User: A tryptophan lies among the helices at this site on bacterial 2,3-diketo-5-methylthio-1-phosphopentane phosphatase. How does this minibinder sit around it?

Target: MRVVFTSDFDGTVSLRDFYWIVIDKYLGEEYVELYQRWQRKEIKDVDFLNMVFNSINRDYETVLNDIYSIPVDVKAIEFIKWFVENVGDFYLISAGCKYYIDILLEKYGIKDIVKVIANPGYYKDGSIYMVPDSTKEYYSEVFGVDKGKAVEMIKRDSDFVFFAGDSRPDYYAAKVADYVFAKHQLADILRQEGISFFEFKDFGDIMEETKRLIPFIRDGKFKELYYEKNIGF

Starting binder: MRETRERLLAEIRAQEGLSPEEVREFEEYVEAIERAMAGEAPIEEGLAAAEELGNIVKGYSPEMAILAHRLYRALRAA

Folding the sequences together gives this model.
């Protein structure tokens, strides 16, 4: 039996999106117009992120320290180690840049045990450049990575897929997954639509619930368990 | 910063789709930021609250995200 965990990164594992850190450090109030154009869908997500990341213009060590400053839910690190050792593969699925994600995973000593689906990127001439891979099944012209397609791809070779997320871009991934952990906007959307989920605050909640579920998943009793969990909804 | 805080509270209270519990939760983050700005709590507590609030509100409203970022920036400069 192949049980897999999939999770969004920005706002789910991390506690602040990297593009906000870059805006905070390297852009003044002029970012507001750019941000508003993006929100009105006048700019694709990949183009907004690149406009921000291309503005860094700092030496490598400075950029490395900026990436290291991304606050992370440390309980997510513990969960990932536990899940990979005891259950199955763990995927981060992100429309952000793989460059900073990989550096953070290395900082926490988990790069070799986490699988990452995110937009390729690199550091060059003081800035980060994100280069979506249009050859991937999960490619999106807007996001680079369609999270729902990524989870669908993983699910084809899996017997059970978890998903954890926090906002509207996670919606289709949440609908495809077998069991959903949600917080913030994603939880509100799923609740409003009557879609079952487990509401969490941090990965400590996820670890506790996942540990409870694994025996039932392995015994083929998942449907009974999922119904019981959401009955007080 | 007072003006930014008051605008953010007004946006939170007007945001469609938030439960009363969620509105109260967001208000509590703003209150933590205010206490830190006033010197009534450690700056670190205010920065953590502003980071979490910014992470949450980005999914609901660009106006709230911008206002939360302005509070974060003001606290960091203190």
């Amino acid at each position: 039996m192949r049980v897999v965990f999939t999770s969004d990164f920005d706002g789910t594992v991390s506690l602040r999106d990297f593009y906000w850190i870059v805006i905070d450090k390297y852009l003044g109030e002029e970012y507001v117009e750019l941000y508003q154009r993006w929100q009105r869908k006048e700019i694709k997500d990949v183009d907004f992120l690149n406009m921000v990341f291309n503005s860094i213009n700092r030496d490598y060590e400075t950029v490395l320290n900026d990436i290291y400053s991304i606050p992370v839910d440390v309980k997510a690190i513990e969960f990932i180690k536990w899940f990979v050792e005891n259950v199955g593969d763990f995927y981060l699925i992100s429309a952000g840049c793989k460059y900073y994600i990989d550096i953070l995973l290395e900082k926490y000593g988990i790069k070799d045990i986490v699988k990452v689906i995110a937009n390729p990127g690199y550091y060059k001439d003081g800035s980060i450049y994100m280069v979506p891979d249009s050859t991937k099944e999960y490619y999106s012209e807007v996001f680079g990575v369609d999270k729902g397609k990524a989870v669908e791809m993983i699910k084809r070779d899996s017997d059970f897929v978890f998903f954890a997320g926090d906002s509207r871009p996670d919606y289709y991934a949440a609908k495809v997954a077998d069991y959903v952990f949600a917080k913030h906007q994603l939880a509100d959307i799923l609740r409003q639509e009557g879609i079952s989920f487990f509401e969490f605050k941090d990965f400590g909640d996820i670890m506790e619930e996942t540990k409870r579920l694994i025996p039932f998943i392995r015994d083929g009793k998942f449907k009974e368990l999922y119904y019981e969990k959401n009955i007080g909804f | 910063m007072r003006e930014t805080r008051e605008r953010l509270l007004a946006e939170i209270r007007a945001q469609e789709g938030l439960s009363p519990e969620e509105v109260r939760e967001f208000e509590e983050y703003v209150e933590a930021i205010e206490r830190a700005m006033a010197g009534e709590a450690p700056i670190e507590e205010g920065l953590a609250a502003a980071e979490e609030l910014g992470n949450i509100v980005k999914g609901y409203s660009p106006e709230m995200a911008i206002l939360a970022h302005r509070l974060y920036r003001a606290l960091r400069a203190a």

Advisor: Binder helix 4 lies against target Trp20, Asp24, Tyr31 and Tyr35, while helix 3 reaches target Arg16, Asp17 and Gln185. Every structure and effect described here is computed, from an assessment of the predicted interface, rather than measured.

User: What does G54E do in helix 3?

Advisor: Computed binding goes down. Binder Gly54 has no steady contact, whereas the glutamate sits near target Asp24, suggesting repulsion. Binder Arg73 also loses its salt bridge to that aspartate. The start remains the incumbent, the best design so far.

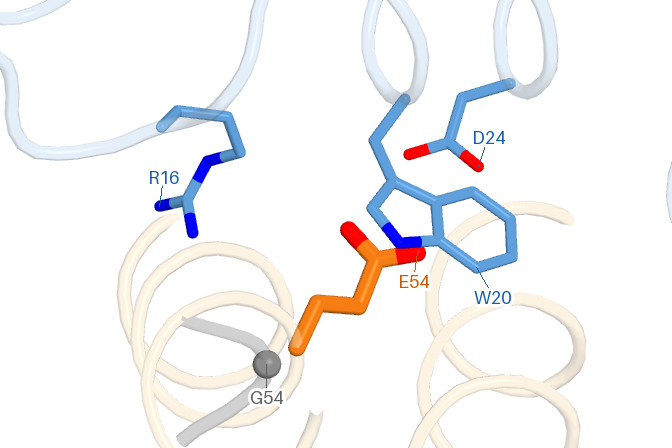
G54E near target Arg16, Trp20 and Asp24, with the old side chain gray, the new one orange and target residues blue. Each close-up shows one of several predicted models, with close polar atoms joined by dashes; some don't hold up in repeat predictions, and the text doesn't count them.

User: And Y60F+R73I, in helices 3 and 4?

Advisor: It comes out far behind in the prediction, with no reliable placement. In the incumbent, binder Tyr60 hydrogen-bonds to target Asp188, while binder Arg73 pairs with target Asp24 and bonds to nearby backbone. Neither new side chain can do this, though their separate costs are unknown.

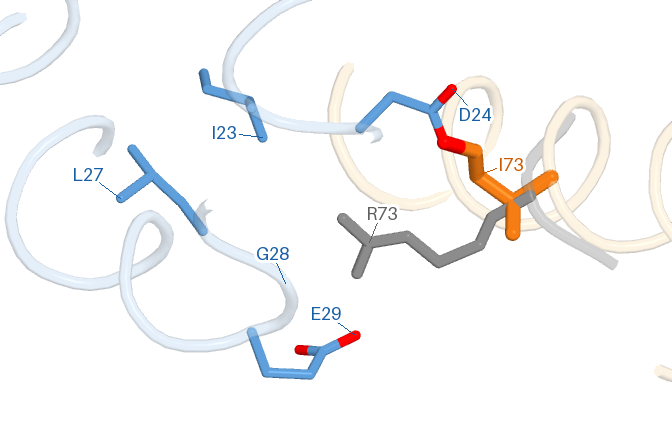
R73I with target Ile23, Asp24, Leu27 and Glu29.

User: What about K58F+G59Y in helix 3?

Advisor: This variant is a large predicted loss, and its docking is uncertain. Binder Lys58 ordinarily forms a salt bridge with target Asp17, and binder Gly59 makes a backbone hydrogen bond to target Gln185. Lost charge, added bulk or both could be responsible.

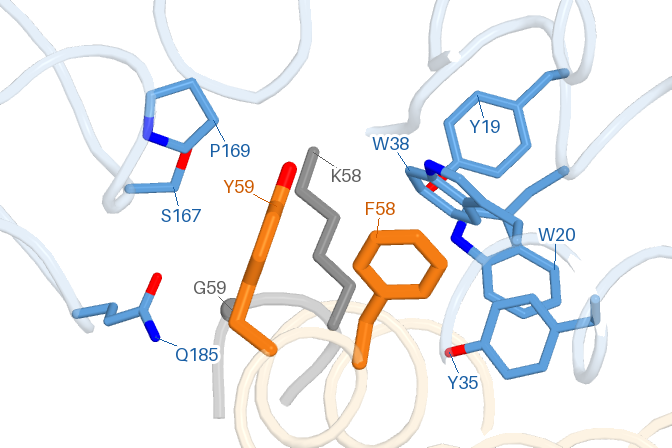
K58F+G59Y with target Tyr19, Trp20, Tyr35 and Gln185.

User: And K58I alone?

Advisor: Computed binding falls sharply, again without a dependable pose. Replacing binder Lys58 is enough to do the damage, plausibly because isoleucine cannot pair with target Asp17.

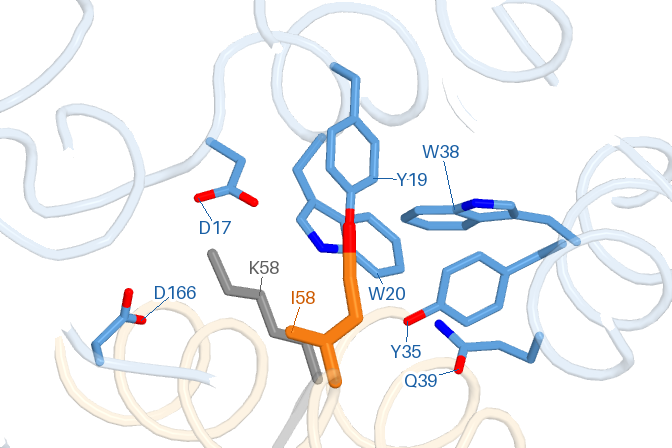
K58I with target Asp17, Tyr19, Trp20 and Asp166.

User: How does G59P+I66V fare?

Advisor: It comes out behind in the prediction. Proline rests against target Gln185 but gives up the backbone hydrogen bond. In helix 4, the shorter valine keeps target Val32 and Tyr35 but misses Gln36. Binder Lys58 and Tyr60 also lose their polar contacts, and neither mutation can be blamed alone.

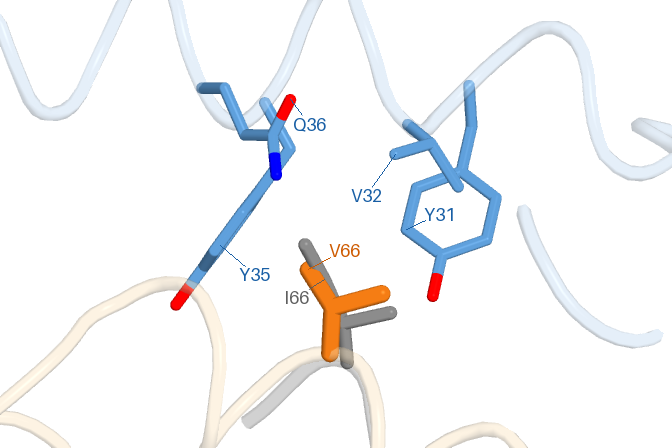
I66V with target Tyr31, Val32, Tyr35 and Gln36.

User: What happens with Y72R in helix 4?

Advisor: Computed binding goes up, and this variant becomes the incumbent. The tyrosine merely lies against target Asp24, while arginine forms a salt bridge, joining binder Arg73 and Arg76 around that acid. Better charge matching is the likely reason.

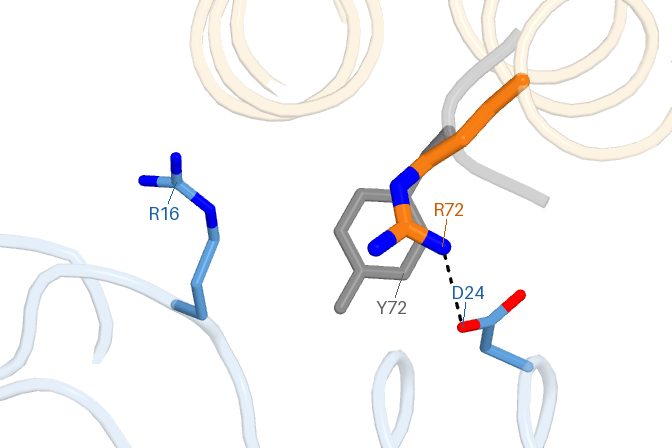
Y72R with target Arg16 and Asp24.

User: And N55Y in helix 3?

Advisor: The predicted loss is large. Binder Asn55 touches target Arg16 and hydrogen-bonds to the backbone of target Leu15; tyrosine bonds to the backbone of target Gly11 instead and adds packing. Meanwhile, binder His69 loses its hydrogen bonds to target Asp24 and Tyr31, so the cost may arise away from the mutation.

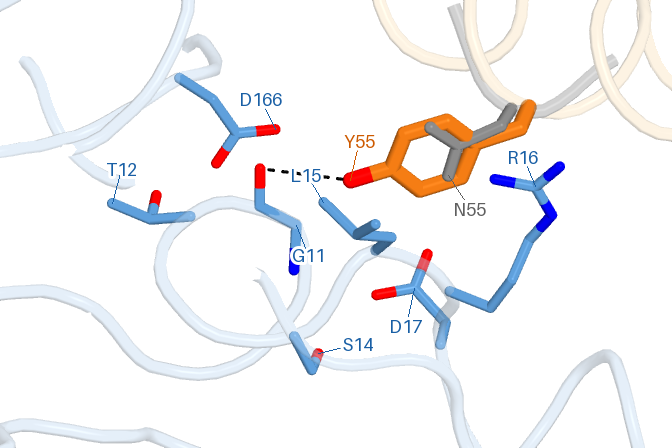
N55Y with target Gly11, Leu15 and Arg16.

User: What does E22Q+G54E give?

Advisor: A predicted gain, and both mutations carry forward. In helix 2, glutamine removes a negative charge beside target Asp188. Binder Glu54 now hydrogen-bonds to target Trp20, where glycine offers no steady contact. G54E alone falls behind on the starting design, but Y72R is also present here, so the credit cannot be divided.

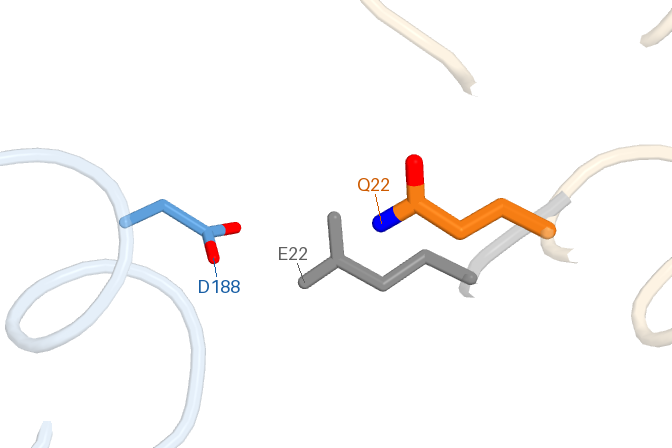
E22Q with target Asp188.

User: How about N55R?

Advisor: Computed binding drops steeply. The side chain trades contact with target Arg16 for Leu15 and His184, bringing its positive charge near target Lys183. Binder Glu51 loses target Arg16, and binder Glu54 loses its bond to target Trp20. Repulsion and these losses may both contribute.

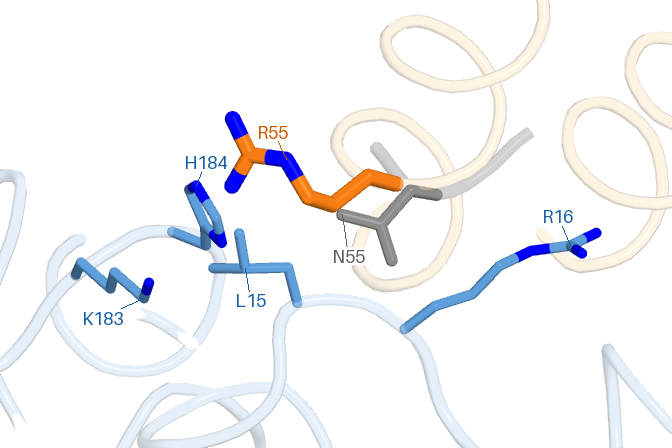
N55R with target Leu15, Arg16, Lys183 and His184.

User: And E63D in helix 4?

Advisor: The prediction is essentially unchanged, so the incumbent stays. Either acid only grazes target Gln36, which probably explains why length matters little.

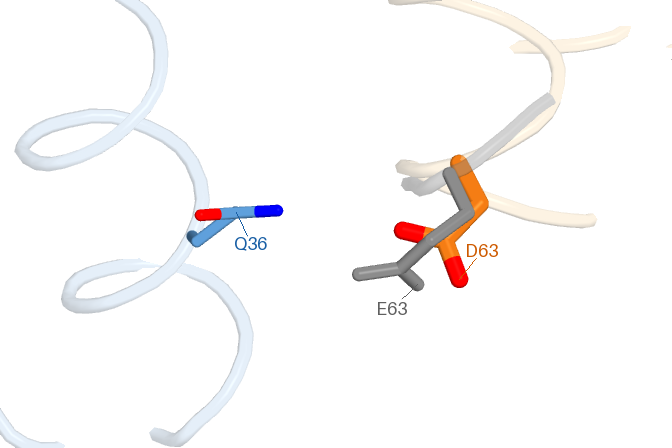
E63D with target Gln36.

User: What does E51K do in helix 3?

Advisor: It brings a large predicted loss. Binder Glu51 forms a salt bridge with target Arg16. Lysine still lies against that arginine, presumably turning attraction into repulsion.

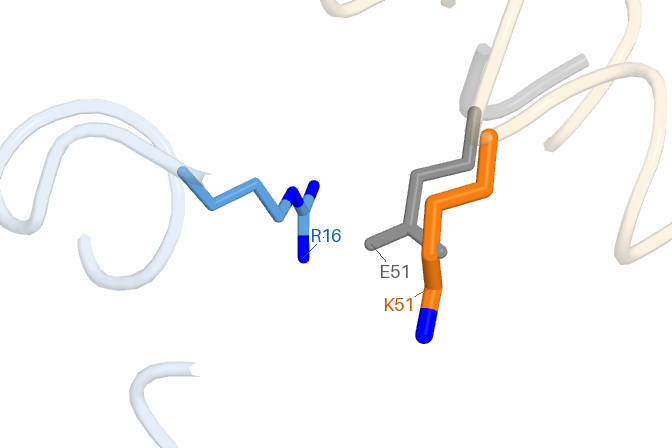
E51K with target Arg16.

User: And L53V+N55R, in the same helix?

Advisor: This variant lands far behind in the prediction. Binder position 53 has no lasting target contact with either side chain. Binder Arg55 engages target Leu15, while the Glu51 salt bridge and Glu54 hydrogen bond made by the binder disappear again. The resemblance to N55R alone points to the arginine.

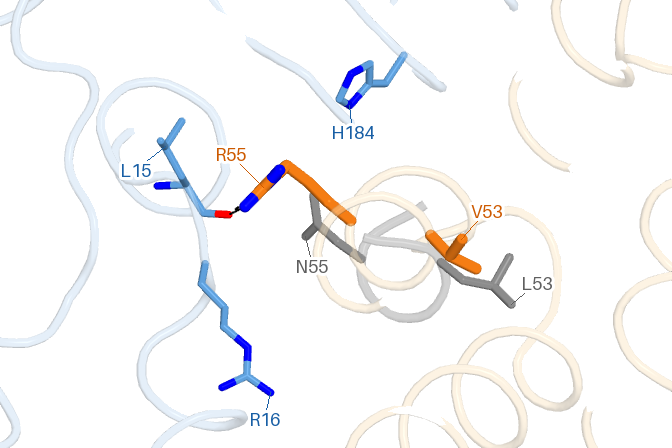
L53V+N55R with target Leu15, Arg16 and His184.

User: What about H69L in helix 4?

Advisor: It comes out ahead in the prediction and becomes the incumbent. Leucine gives up histidine's hydrogen bonds to target Asp24 and Tyr31 but still nestles against both and Trp20. Binder Lys58, Ala65 and Ile66 gain contact with target Tyr19, Trp20 and Tyr31, respectively. A nonpolar side chain seems to help the binder settle onto this aromatic patch.

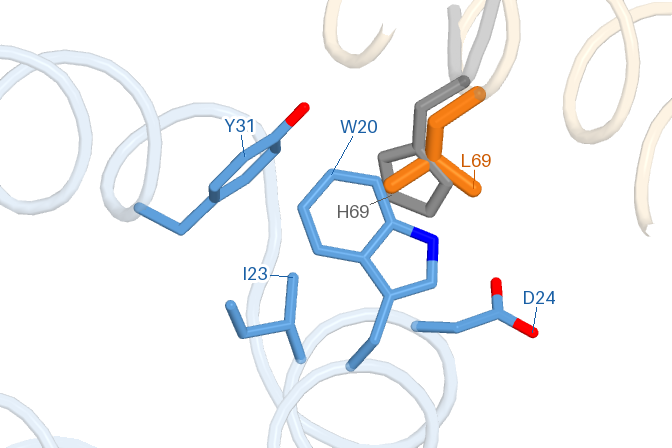
H69L with target Trp20, Ile23, Asp24 and Tyr31.

User: And R70H next door?

Advisor: Computed binding goes down. Histidine touches and hydrogen-bonds to target Tyr31, which apparently fails to repay the loss of arginine's salt bridge with target Glu29.

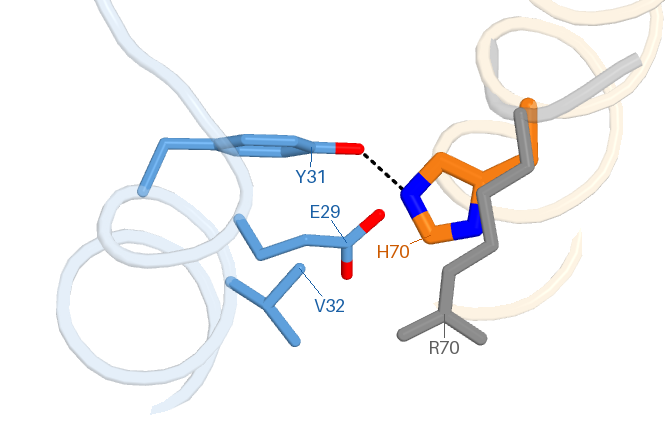
R70H with target Glu29, Tyr31 and Val32.

User: How does N55Y fare on this incumbent?

Advisor: It comes out about level in the prediction and is not kept. Tyrosine retains target Arg16 and adds contacts including hydrogen bonds to target Gly11 and Lys183, but binder Lys58 loses its packing against target Tyr19 and Trp20. The earlier penalty may be absent because binder Leu69 has no side-chain hydrogen bonds to lose, though the background differs elsewhere too.

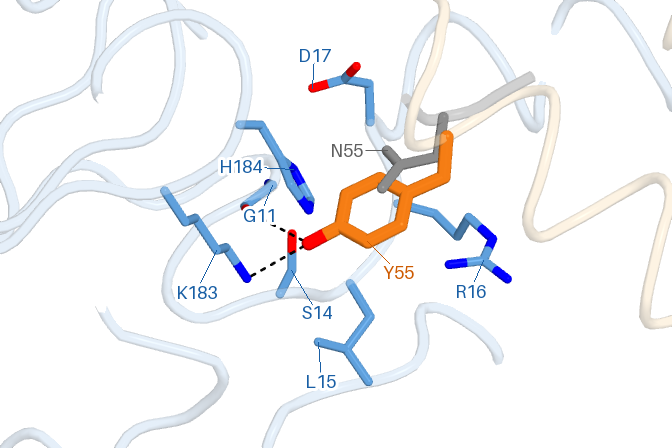
N55Y with target Gly11, Leu15, Arg16, Lys183 and His184.

User: Which design is best overall?

Advisor: The one carrying E22Q+G54E+H69L+Y72R, which is far ahead of the start in predicted binding and has a confidently modelled interface.

Final binder: MRETRERLLAEIRAQEGLSPEQVREFEEYVEAIERAMAGEAPIEEGLAAAEELENIVKGYSPEMAILALRLRRALRAA

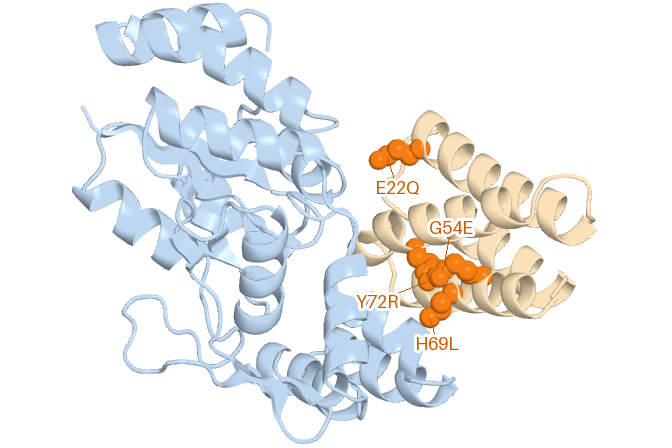
The final complex, with the target pale blue, the binder pale orange and side chains that differ from the start as orange spheres.

User: What does this target want from a binder?

Advisor: The predictions favor positive side chains facing its acids: binder Lys58 at target Asp17, binder Arg70 at target Glu29, and binder Arg72, Arg73 and Arg76 around target Asp24. They favor nonpolar packing from binder Ala65, Ile66 and Leu69 across the target's Trp20, Tyr31 and Tyr35.

Target Arg16 appears to suit an acidic partner, binder Glu51 in earlier models and Glu52 in the final one. Target Asp188 takes hydrogen bonds from neutral binder Gln22 and Tyr60. Binder Glu54 bonds to target Trp20, but is supported only in combination.

The models disfavor positive charge at binder positions 51 and 55, hydrophobic replacements for binder Lys58, and histidine at binder position 70. They also lean toward keeping binder Gly59, although it changes only alongside other mutations. Extra contacts alone, as with tyrosine at binder position 55, need not bring a predicted gain.